Q: Which surface of the target does this nanobody cover?

A: It lies across several strands and neighbouring loops of bL21, a protein of the bacterial large ribosomal subunit. All structures and outcomes here are model predictions, plausible but unverified by measurement.

Q: The target sequence is: MFAVIKTGGKQYKVAENDVIAVETLGVEPGATVEFEPLMVGTADGVKIGAPVVAGAKVTAEVVDLVRTRRVLIFKKTRRKGYRRLNGHRQSLAKIRVTSISA

The starting binder is: EVQLVESGGGLVQPGGSLRLSCAASGFTGEYYRDSWVRQAPGKGLEWIGRIPSPYIKAYNPSLKSLVTISRDNSKNTLYLQMNSLRAEDTATYYCAREEGDYDEDSGEYIYEDEYWGQGTTVTVSS

In silico complex, binder last:
């Protein structure tokens, strides 16, 4: 059984016990996270969401927080209310998928 | 003017249930990370749960079985359902919102501003 989840603007194909690094969820290690998947694959077929598979759930546990790189954000892009300094550090969360329910 | 207003607090018996609401107004963004946090008298802040994006919920593991968080985007309202309340759940409960924006240059969401409500008090007592 697998599922496709979306977090941080990226999609991940996951199975039970997979460990993936995702953009920070703003939570500490040990936190429980629940996703509504975009797709669930079983032996009987594939369920595809619009946009998510109703009633399906992917549960994961935050295992660790990792700062993996410095992100340089240039101020040349203008948006209302947005200004950032150079050298902004990106944080990632390592999560372990504990269950997939369809 | 942006505003978060909590409601639904009050006196409740041990073992009871309570649903808190957080009404958001004046926000013009599309991407939010919403949180519930509480502070018992004389103690520090304790994180309860967070909705980092529309289809994701995260919980403090010691509270997961007792609480459910949700968000109704059509009403711009965040909810905290609490069950089997105990005296140690007596606290001021706050909602908080981080407003995010998509940064096309990095391809990632950036959360720079955090807003807090004034809190609603829950007292669990006989």

How are residues identified?

A: Numbering is sequential along each chain, with no antibody scheme. Residues are the binder's unless marked as the target's.

Q: In CDR3, E108 hydrogen-bonds to target Q90 and rests against the similarly charged target E23. Is the E108→L variant a better binder than the start?

A: No, they are predicted to be on par, so the start remains the running best. Leucine touches both target residues, and relief from repulsion may offset the lost hydrogen bond.

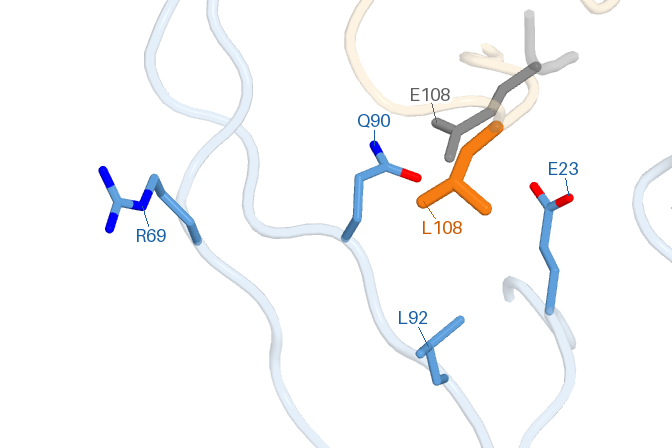
E108→L near target E23 and Q90, with the old side chain gray, the new one orange and target residues blue. Here and below, any dashes link polar atoms that lie close in one sampled model; the discussion ignores those that don't recur across predictions.

Q: D105, in CDR3, has no stable target contact. True or false: D105→Y weakens binding.

A: False; predicted binding barely shifts, and the edit is dropped. Tyrosine reaches target R78, apparently to little benefit.

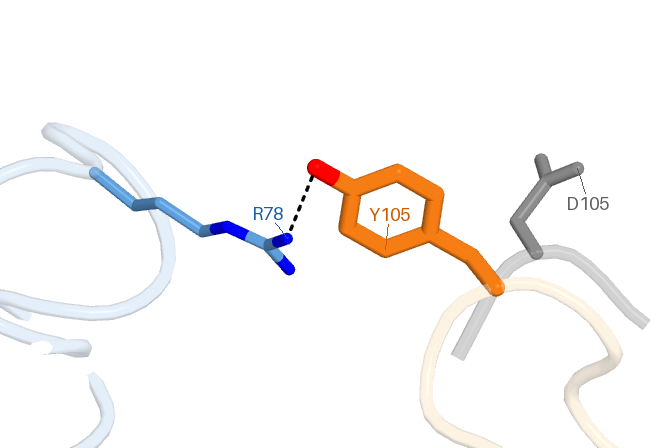
D105→Y near target R78, with the old binder overlaid on the new pose.

Q: P54 in CDR2 grazes target E36, and E112 in CDR3 grazes target R83. Could P54→N with E112→F cost some grip?

A: Yes, the predicted grip loosens greatly, leaving no reliable pose. Proline's rigid ring may help shape CDR2, but either edit could be responsible.

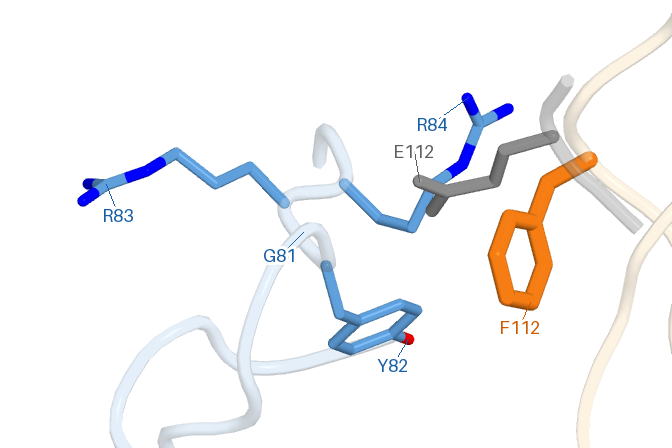
E112→F overlaid on the earlier pose, near target Y82 and R83.

Q: K57 in CDR2 shares a backbone hydrogen bond with target E34, while I110 in CDR3 has no lasting contact. Does K57→T with I110→V reduce the hold?

A: Yes, the modelled hold is reduced, and the placement becomes uncertain. Threonine could make the same backbone bond, so the old contacts do not explain the loss.

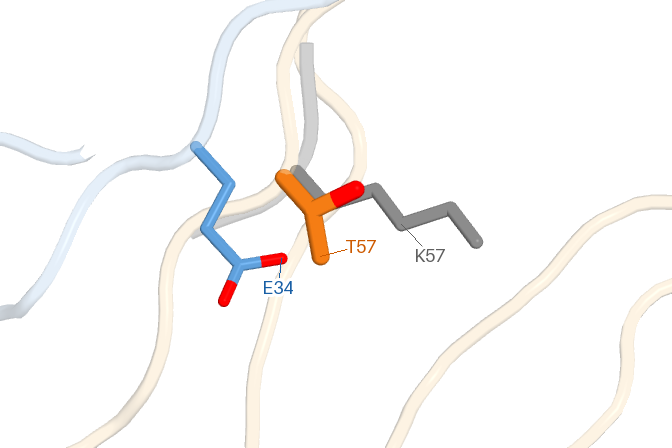
K57→T beside target E34.

Q: R50 in CDR2 lies against target G26 and hydrogen-bonds to its backbone, while E112 brushes target R83. Does R50→H with E112→D beat the running best?

A: No, it is predicted to bind far more poorly, with no dependable pose. Histidine may be too short to replace arginine's bond, though the effects cannot be separated.

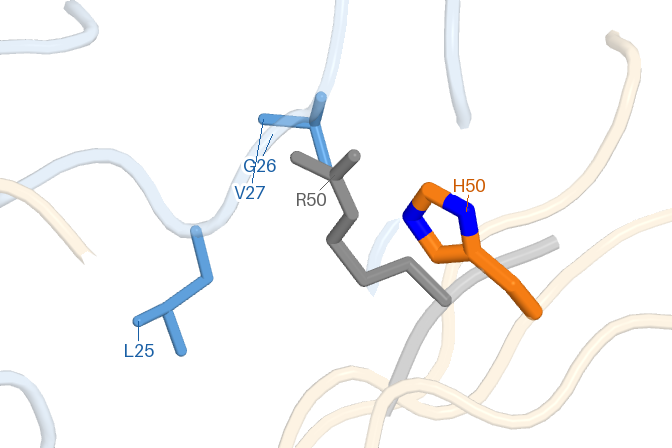
R50→H beside target L25, G26 and V27.

Q: D101 in CDR3 just reaches target K80. True or false: D101→Y makes a weaker binder.

A: False; computed binding is about the same. The pose shifts, tyrosine finds no stable partner, and the running best stands.

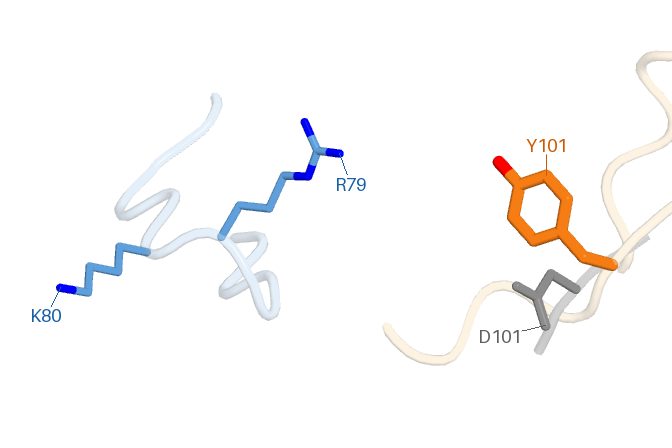
D101→Y near target R79 and K80.

Q: I56 in CDR2 nestles against target T7 and F35. Could I56→H loosen the grip?

A: Yes, the predicted grip loosens sharply, and no clear pose emerges. A flat, polar ring probably suits this spot less than a branched hydrocarbon does.

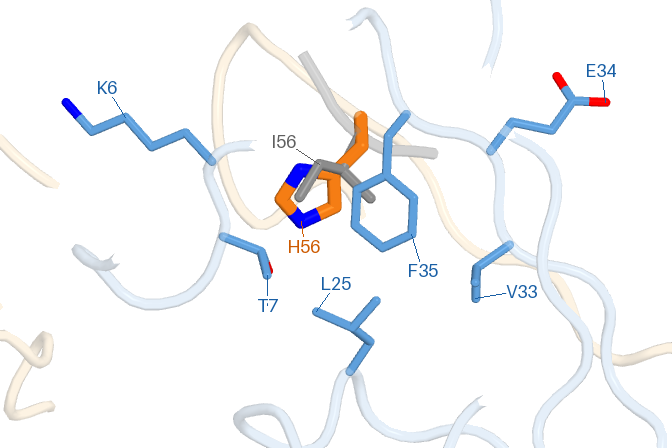
I56→H among target T7, L25 and F35.

Q: Does I56→Q, at that same spot, reduce the hold when paired with D105→Y, which replaces an unengaged aspartate?

A: Yes, the expected hold is much reduced, with no trustworthy placement. Since D105→Y alone changes little, glutamine is the likely cause, again suggesting that position 56 needs a nonpolar side chain.

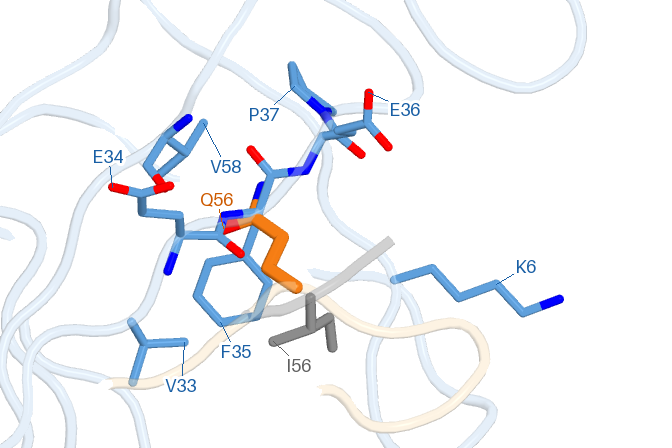
I56→Q overlaid on the earlier pose, near target V33 and F35.

Q: Y59 in CDR2 pairs backbone to backbone with target T32, while Y102 in CDR3 has no persistent contact. Is Y59→P with Y102→L better than the running best?

A: No, it is a far poorer binder in the prediction, and its pose is unresolved. Proline lacks a backbone amide hydrogen and could disrupt the pairing, though Y102→L may contribute.

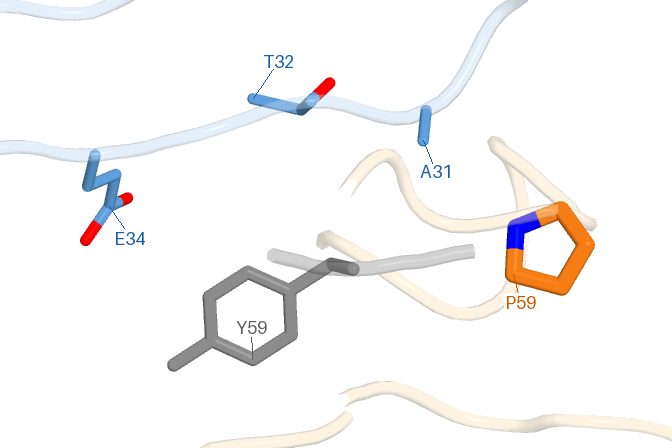
Y59→P overlaid on the earlier pose, near target T32 and E34.

Q: K57 bonds to the backbone of target E34, and E108 meets target E23 and Q90. True or false: K57→H with E108→Q weakens binding.

A: True, predicted binding weakens, without a reliable pose. Position 108 tolerates leucine, so suspicion leans toward losing lysine's positive charge near the acidic target E34, but neither edit is isolated.

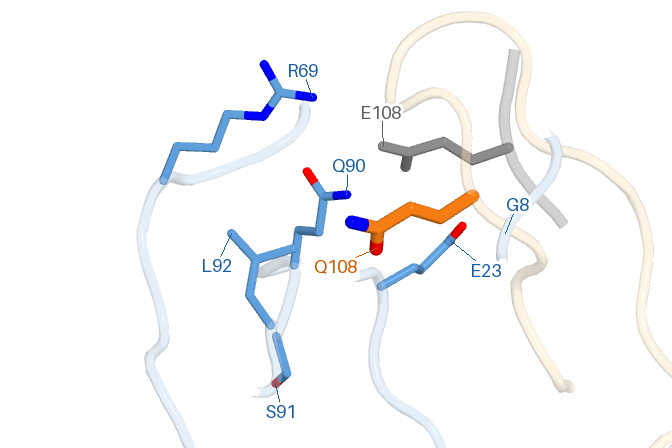
E108→Q overlaid on the earlier pose, near target E23 and Q90.

Q: P52 in CDR2 touches target L25, while Y109 in CDR3 has no regular partner. Could P52→I with Y109→H cost some grip?

A: No, the predicted grip tightens greatly, and this becomes the running best. I52 still touches target L25, and H109 hydrogen-bonds to target E23 through both backbone and side chain, although framework P61 loses contact with target A31. The new bonds and a better nonpolar fit may both help.

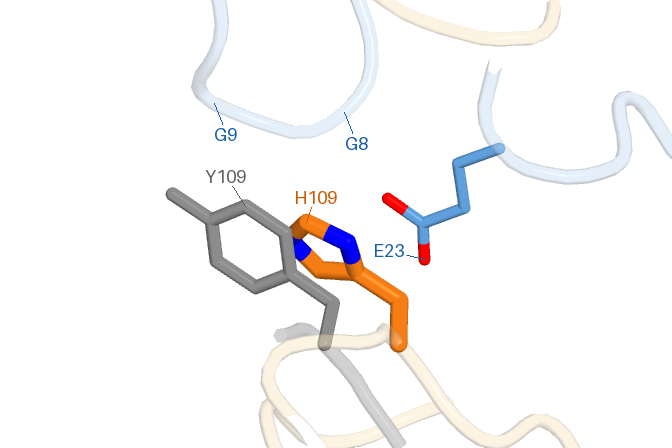
Y109→H beside target G8, G9 and E23.

Q: I52 now rests on target L25, and D113 in CDR3 lacks a stable contact. Does I52→W with D113→N reduce the hold?

A: Yes, the computed hold falls steeply, and the placement is uncertain. Tryptophan may be too bulky beside target L25, though D113→N could also matter.

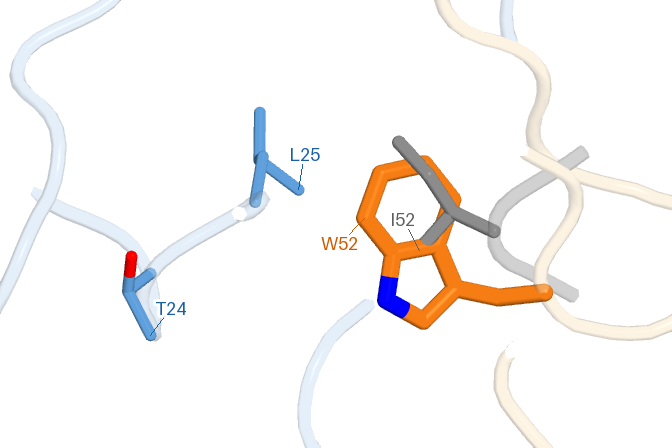
I52→W beside target T24 and L25.

Q: R50 and K57 bond to the backbone at target G26 and E34, respectively. Does R50→S with K57→L improve on the running best?

A: No, predicted binding is far poorer, with no convincing pose. Serine probably cannot match arginine's reach, and both edits remove positive charge, so the blame may be shared.

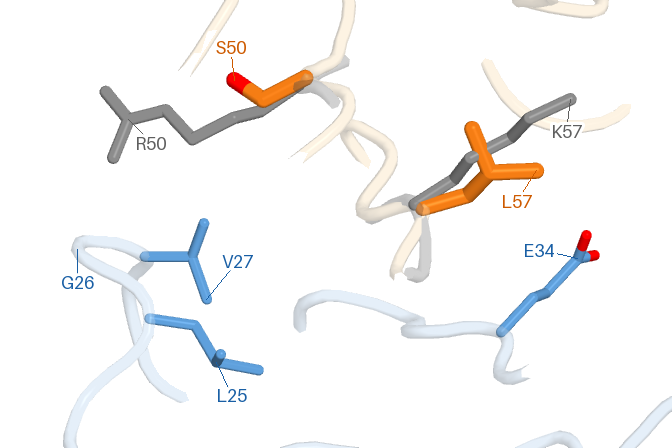
R50→S and K57→L near target G26, V27 and E34.

Q: R33 in CDR1 skims target T24, L25 and G26, while H109 bonds to target E23. True or false: R33→Q with H109→Y weakens binding.

A: True, modelled binding becomes much weaker. Neither new residue keeps a stable contact. That fits a role for histidine's hydrogen bonds, although losing R33 may hurt too.

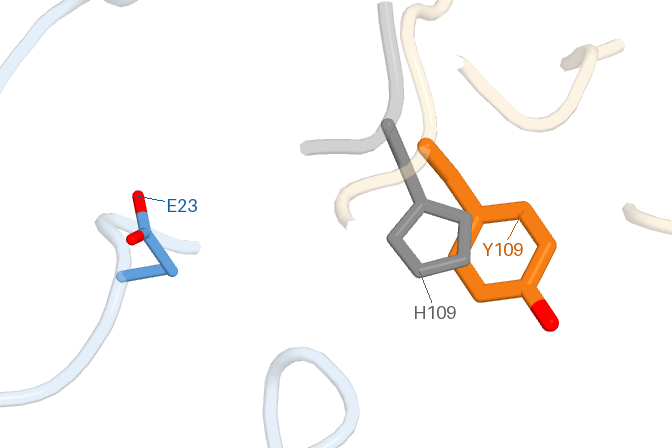
H109→Y beside target E23.

Q: In the running best, D101 has no consistent target contact. Could D101→Y cost some grip here?

A: No, the predicted grip tightens, and the edit is carried forward. Tyrosine has no stable partner either, so contacts do not explain why it helps here but not in the starting binder.

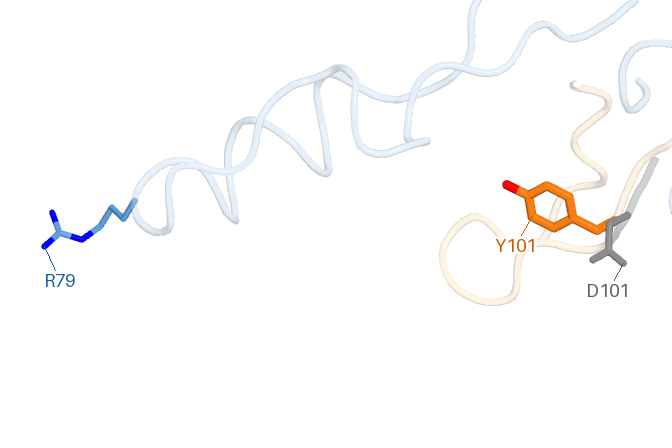
D101→Y near target R79.

Q: I52 lies against target L25, and E108 against target Q90. Does I52→V with E108→L reduce the hold?

A: No, the expected hold becomes firmer, giving a new running best. V52 keeps target L25, and L108 touches target E23 and Q90. R33 and I56 now also press on target L25, and R50 bonds to its backbone, while A58 loses target V33. The smaller valine may let its neighbours close in. E108→L alone is neutral in the starting binder, but could contribute here.

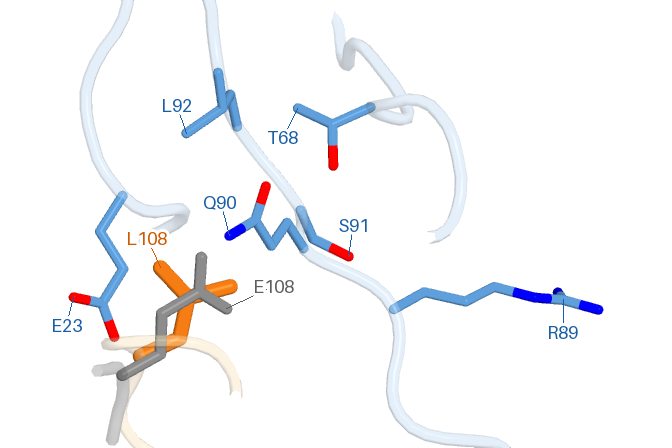
E108→L near target E23, Q90 and L92.

Q: Y59 pairs with the backbone of target T32 and leans on target E34. Is the Y59→I variant a better binder?

A: No, it is predicted to be far poorer. The backbone bond survives, but position 59 loses target E34, framework K64 loses its contact and salt bridge with that residue, and I56 leaves target L25. The tyrosine ring probably supports this whole patch.

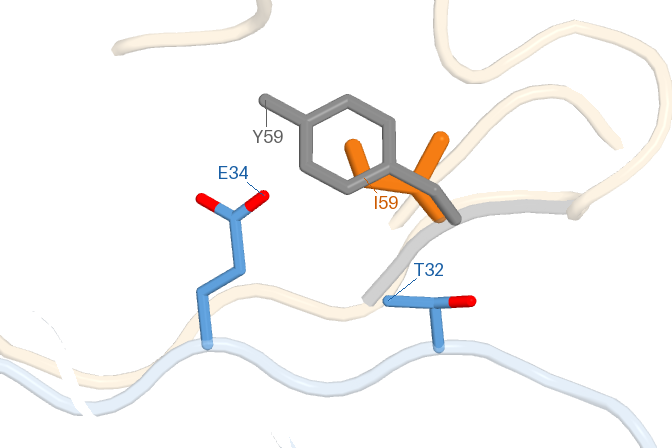
Y59→I beside target T32 and E34.

Q: Which variant is best overall?

A: The one carrying P52→V, D101→Y, E108→L and Y109→H, predicted to bind far better than the start, with a confidently modelled interface.

Its sequence is: EVQLVESGGGLVQPGGSLRLSCAASGFTGEYYRDSWVRQAPGKGLEWIGRIVSPYIKAYNPSLKSLVTISRDNSKNTLYLQMNSLRAEDTATYYCAREEGYYDEDSGLHIYEDEYWGQGTTVTVSS

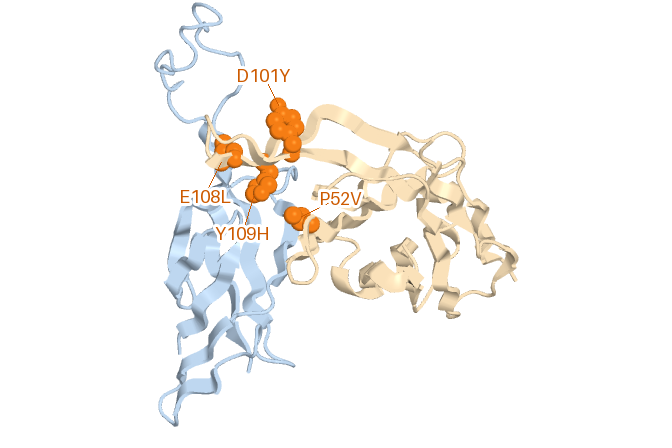
The final complex, with the target pale blue, the binder pale orange and side chains that differ from the start as orange spheres.

Q: What does this target want from a binder?

A: The predictions favor a CDR2 whose Y55, K57 and Y59 pair with the backbone of target E36, E34 and T32. They favor keeping lysine at 57 and tyrosine at 59, with K64 forming a salt bridge to target E34. Around target L25, they prefer branched nonpolar side chains, valine or isoleucine at 52 and isoleucine at 56, with R33 alongside and the long R50 reaching the target backbone. In CDR3, the favored combination has histidine at 109 bonding to target E23, leucine at 108 and, for unclear reasons, tyrosine at 101.

They argue against polar residues at 56 and isoleucine at 59. Less certainly, because the evidence comes from paired edits, they also disfavor proline at 59, tryptophan at 52, shorter side chains at 50, and replacing P54 or K57.